# A nanobody against the helices and loops of a DUF2173 protein

The surface this nanobody covers on its target, a DUF2173 family protein from a Gammaproteobacteria bacterium, includes two helical stretches and a loop running into a strand. It offers aromatic rings, acidic side chains and exposed backbone.

Target sequence: MSKLEQLINVDGALAAFEFNPSGELQASSISEQAKIEDDVLELLCHVCVANGAIATMQARGWEKMTKMEGFYPIQGFSLIGFEWTVIVNDRFGVIVANDKVDYDGTYAVLDES

Starting nanobody: EVQLVESGGGLVQPGGSLRLSCTASGMISSINSMGWYRQAPGNQRELAATILGSGTTYYADSVKGRFTISRDKNTVYLQMNSLKPEDTAVYYCHLPLYFGGIRAAGYWGQGTQVTVSS

Every statement about binding here derives from a predicted interface, so structures and outcomes alike are computed, not measured. Each candidate carries one mutation in the binder and is compared with the baseline, the best design so far. Numbering is sequential along each chain.

## CDR3 and the target's loop and strand

The first candidate changes alanine 104 to proline, at a CDR3 position resting against the target's Phe71. Compared with the baseline, it produces looser predicted binding. No reliable bound arrangement emerges. Proline may distort a segment whose flanking residues both hydrogen-bond to the target's backbone.

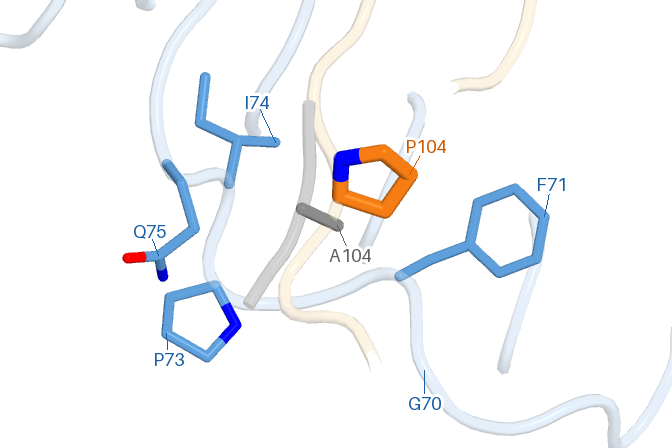
Alanine 104 to proline, with the old side chain gray, the new one orange, and target Gly70, Phe71 and Pro73 to Gln75 blue. The close-ups each come from a single predicted structure, whose polar contacts are dashed; the text goes by what most predictions agree on, which may be fewer bonds.

Arginine 103 to histidine replaces a residue that pairs with the backbone of target Gln75 and Gly76, touches target Tyr107 and forms a salt bridge with target Asp111. The computed verdict is an impaired binder. Its placement is uncertain, perhaps because histidine is too short and too seldom charged to keep the bridge.

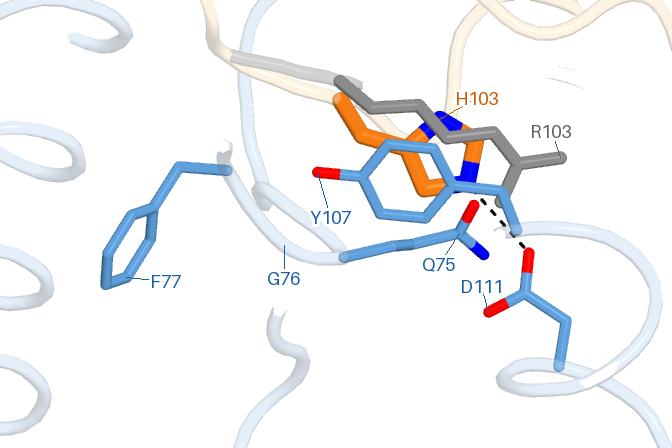
Arginine 103 to histidine, beside target Gln75, Gly76, Tyr107 and Asp111.

Consider alanine 104 to leucine, again at the contact with target Phe71. It helps predicted binding and joins the baseline. Leucine still meets Phe71, plausibly covering more of the ring. Elsewhere, binder Tyr37 and Leu47 reach target Asp111 and binder Glu46 hydrogen-bonds to target Ser113, while binder Tyr58 and Leu97 lose contacts, so the benefit may not be purely local.

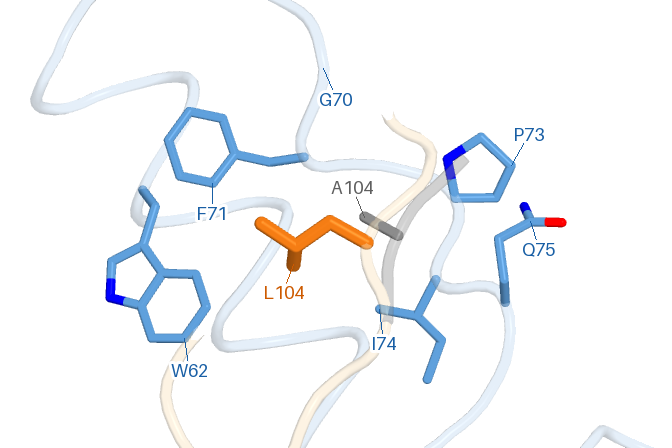
Alanine 104 to leucine, beside target Trp62, Phe71 and Ile74.

Proline 96 to valine alters a CDR3 residue with no lasting target contact. When it is modeled, the complex is destabilized. Valine finds no steady partner either. Binder Met27 and Tyr107 gain contacts with the target's loop, but the framework links from Tyr37 to target Asp111 and from Glu46 to target Ser113 disappear. Proline may act indirectly, by shaping CDR3.

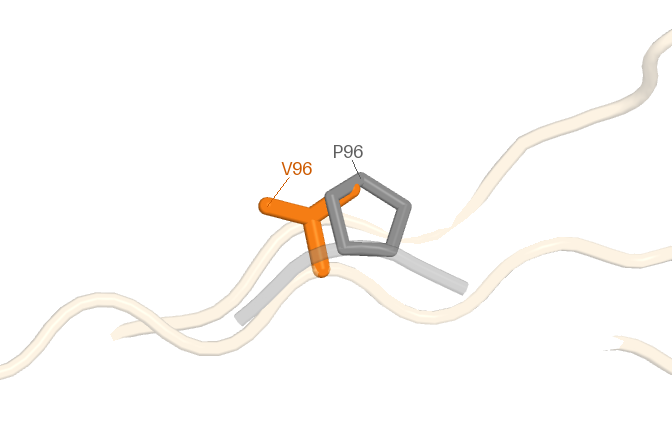
Proline 96 to valine, with no target residue near enough to draw.

## The helix around target Asp104

Leucine 52 to phenylalanine changes a CDR2 side chain lying against target Asp104. Where this mutation is made, predicted affinity climbs sharply, and Phe52 is carried forward with Leu104. The ring touches both Asp104 and Gly105 of the target, and binder Leu47 gains a backbone hydrogen bond to target Asp111. Lacking a side chain, glycine probably leaves a flat patch of helix that suits an aromatic face.

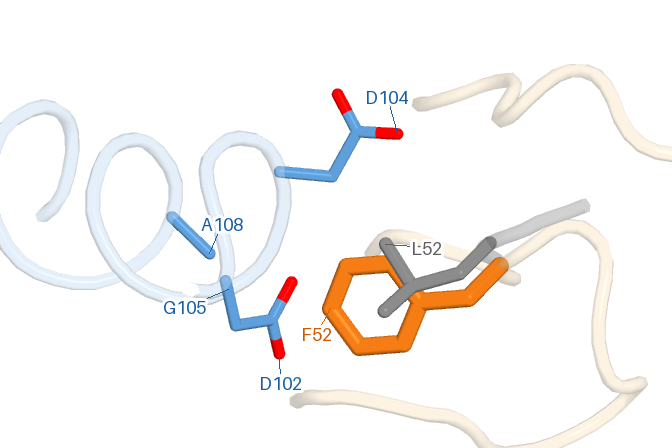
Leucine 52 to phenylalanine, beside target Asp104, Gly105 and Ala108.

Tyrosine 98 to tryptophan enlarges a CDR3 residue that hydrogen-bonds to target Asp104 and leans on both it and target Tyr107. The predicted consequence is greatly weakened binding. Tryptophan keeps the hydrogen bond and the Tyr107 contact but trades packing against Asp104 for target Tyr103, while binder Ile102 loses target Gln58. The larger ring may displace CDR3, though these modest changes hardly explain so large a loss.

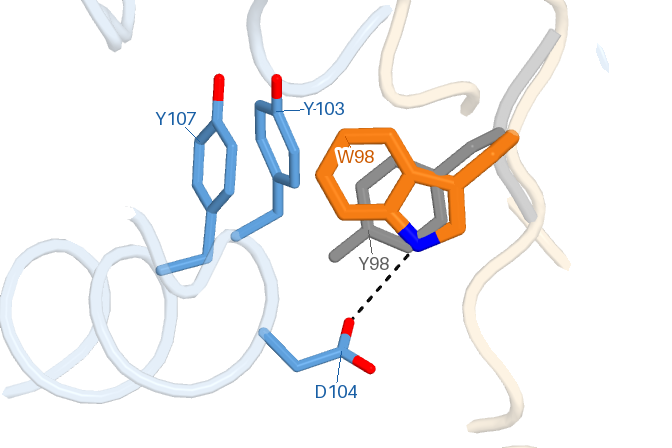
Tyrosine 98 to tryptophan, beside target Tyr103, Asp104 and Tyr107.

## The target backbone from Gly70 to Ser78

Glycine 106 to phenylalanine adds a ring where the CDR3 backbone hydrogen-bonds to that of target Gly70. Against the baseline, it produces far looser predicted binding. The complex cannot be modeled with confidence. The site may lack room for a side chain, or need backbone angles that only glycine adopts easily.

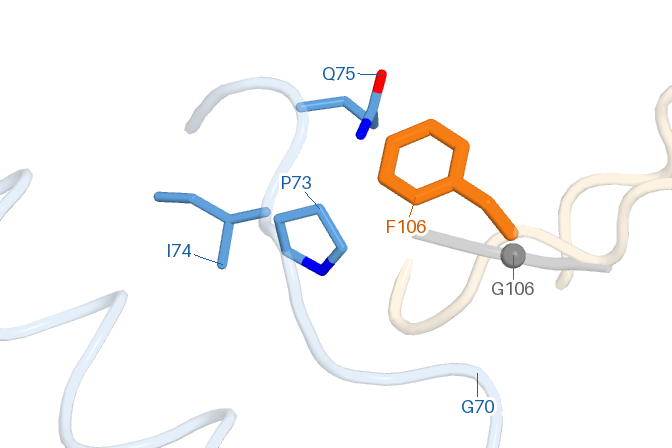
Glycine 106 to phenylalanine, laid onto the baseline pose near target Gly70, Pro73, Ile74 and Gln75.

Glycine 101 to aspartate places a charge where the CDR3 backbone bonds to both the backbone and the side chain of target Ser78. The computed verdict is a severely impaired binder. Of these links only the backbone pairing survives, and binder Ser33 and Leu47 lose hydrogen bonds to target Asp104 and Asp111, respectively. A side chain here probably disturbs the close approach to the strand.

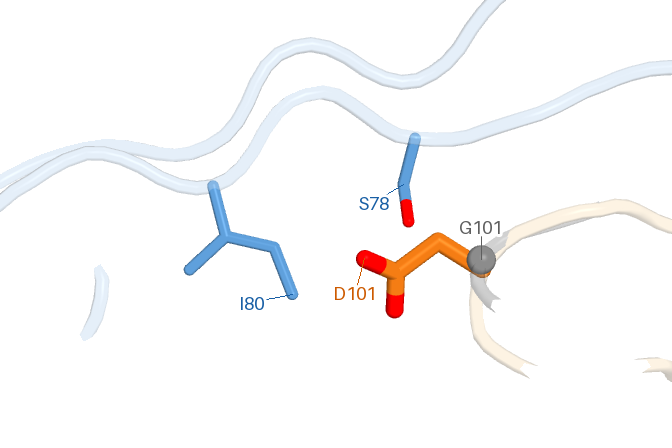
Glycine 101 to aspartate, beside target Ser78 and Ile80.

Take glycine 106 to asparagine, a polar substitution at the backbone link to target Gly70. It badly hurts predicted binding. No dependable pose is found. Since a modest polar side chain fares like a large aromatic one, the requirement seems to be for glycine itself.

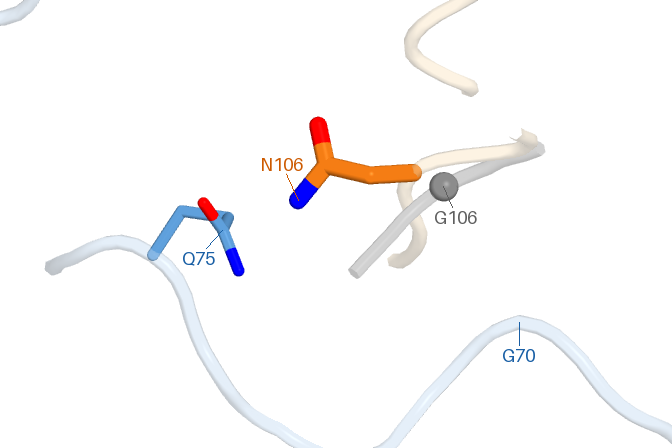
Glycine 106 to asparagine, laid onto the baseline pose near target Gly70 and Gln75.

Arginine 103 to valine shortens the residue that lies along target Gln75, Gly76 and Tyr107 and pairs with the charge of target Asp111. When it is modeled, the complex is strongly destabilized. Its geometry is unresolved, but valine, like histidine, presumably lacks the necessary reach and positive charge.

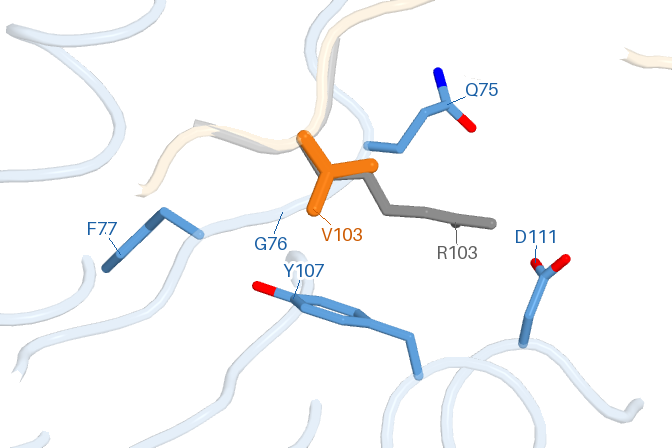
Arginine 103 to valine, beside target Gln75, Gly76, Tyr107 and Asp111.

Glycine 101 to isoleucine puts a branched hydrophobic group at the contact with target Ser78. With this mutation, predicted affinity falls steeply. Isoleucine keeps the backbone pairing and touches target Ser78 and Ile80, but the bond to the serine side chain goes, and binder Tyr98 and Ile102 lose packing. The added contact apparently cannot repay the disturbance.

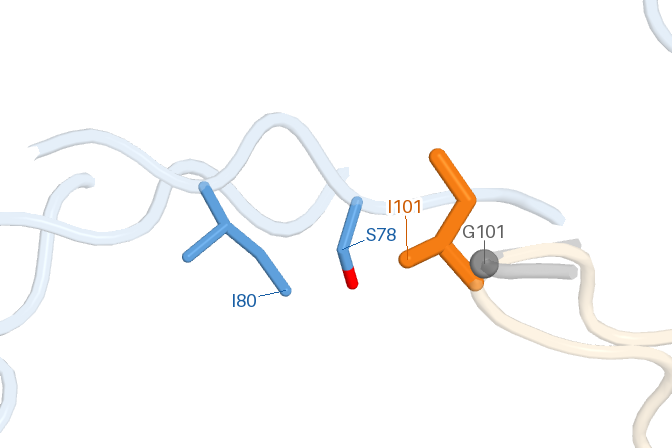
Glycine 101 to isoleucine, beside target Ser78 and Ile80.

Alanine 105 to proline alters a CDR3 residue that forms backbone hydrogen bonds with target Gly70, Phe71 and Pro73 and nestles against target Tyr72 and Pro73. The expected consequence is much weaker binding. The prediction settles on no trustworthy arrangement. Proline has no amide hydrogen to donate and restricts the backbone, either of which could break this network.

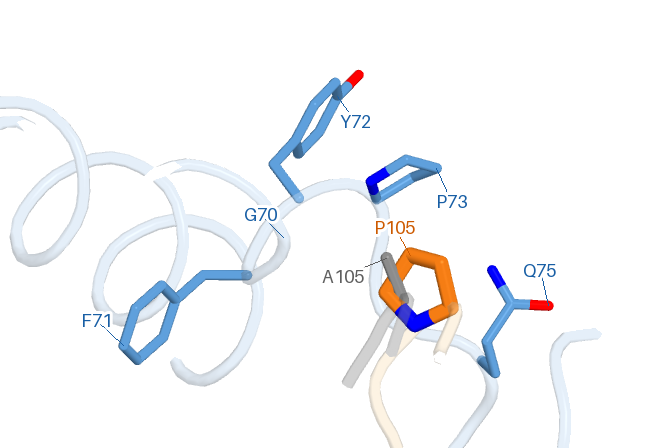
Alanine 105 to proline, beside target Gly70, Phe71, Tyr72 and Pro73.

## The base and middle of CDR3

Proline 96 to serine frees the backbone at a residue that only grazes target Asp104 in the current baseline. It produces far looser predicted binding. Serine makes no persistent contact. As with valine, binder Tyr107 gains contact with the target's loop while binder Tyr37 loses target Asp111, suggesting a shift in how the nanobody sits.

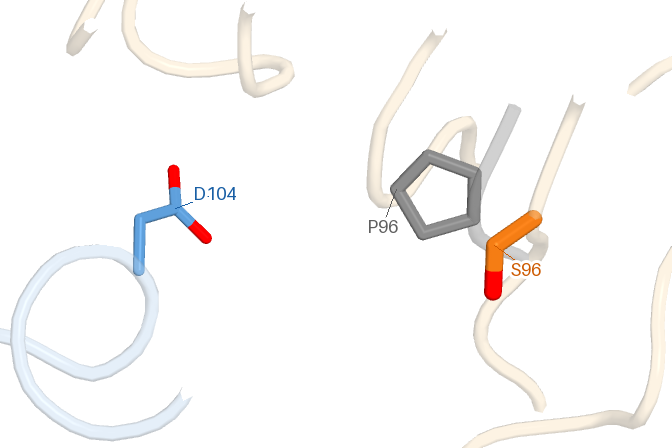
Proline 96 to serine, beside target Asp104.

Glycine 101 to phenylalanine brings an aromatic ring to the backbone link with target Ser78. The computed verdict is an impaired binder, though less so than with aspartate or isoleucine. The backbone pairing holds and the ring meets target Ser78 and Ile80, perhaps partly offsetting the bond to the serine side chain that all three replacements lose.

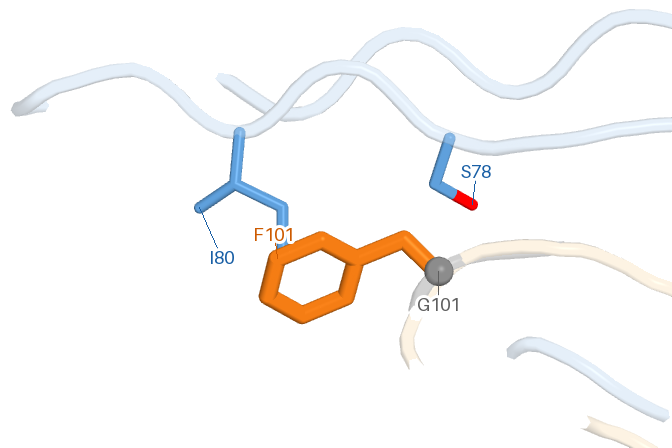
Glycine 101 to phenylalanine, beside target Ser78 and Ile80.

Consider leucine 104 to alanine, which restores the starting residue against target Phe71. It greatly hurts predicted binding. Alanine still touches the ring, and binder Leu97 and Phe99 now meet it too, but binder Ser33, Tyr37 and Glu46 lose contacts with target Asp104, Asp111 and Ser113, respectively. Leucine's bulk appears to help seat the wider interface, even with Phe52 in the binder.

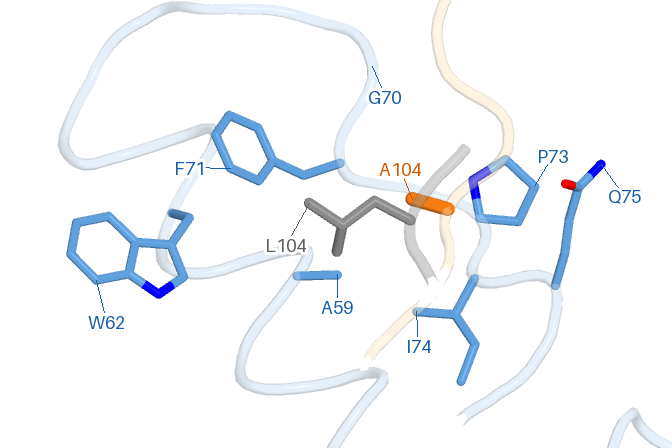
Leucine 104 to alanine, beside target Ala59, Trp62, Phe71 and Ile74.

Proline 96 to lysine introduces a long, positive side chain where the binder just brushes target Asp104. When it is modeled, the complex is strongly destabilized. Lysine forms a salt bridge with target Asp111 and other contacts appear, yet binder Tyr37 loses that same aspartate and binder Ser33 loses target Asp104. Every replacement of Pro96 costs the Tyr37 link, which supports a structural role for proline.

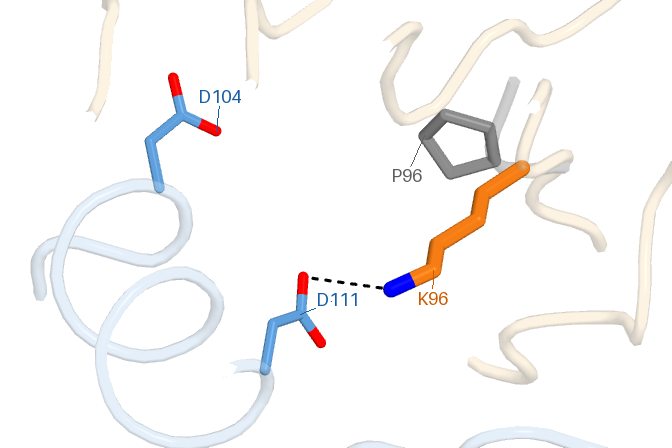
Proline 96 to lysine, beside target Asp104 and Asp111.

## The whole interface

The best design combines alanine 104 to leucine with leucine 52 to phenylalanine. It is predicted to bind far better than the starting nanobody, with moderate confidence in the modeled interface.

Final nanobody: EVQLVESGGGLVQPGGSLRLSCTASGMISSINSMGWYRQAPGNQRELAATIFGSGTTYYADSVKGRFTISRDKNTVYLQMNSLKPEDTAVYYCHLPLYFGGIRLAGYWGQGTQVTVSS

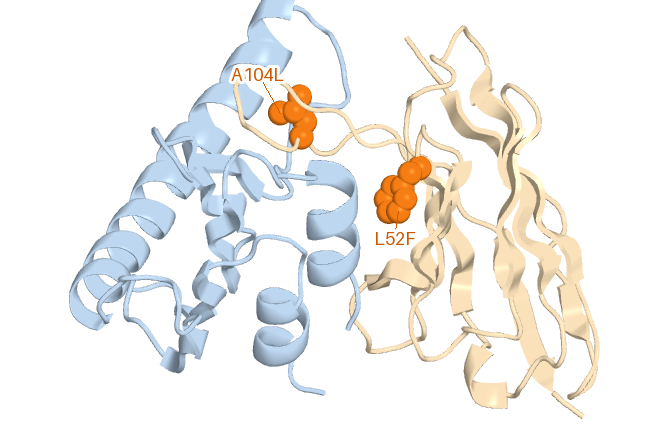
The final complex, with the target pale blue, the binder pale orange, and the mutated side chains Phe52 and Leu104 as orange spheres.

The predictions favor a binder whose CDR3 backbone pairs with the target between Gly70 and Ser78. In the binder, that means glycine at 101 and 106, alanine rather than proline at 105, and a long, positive arginine at 103 to reach target Asp111. Hydrophobic bulk is favored at particular sites: leucine at 104 against target Phe71, and phenylalanine at 52 over target Asp104 and Gly105. Tyrosine is preferred at 98 and proline at 96, the latter apparently keeping the framework against the target's C-terminal end.

The changes to avoid, on these predictions, are proline at 104 or 105, side chains on either glycine, a shorter residue at 103, tryptophan at 98 and loss of the proline at 96. A new salt bridge or hydrophobic contact need not help when existing hydrogen bonds are lost along the way.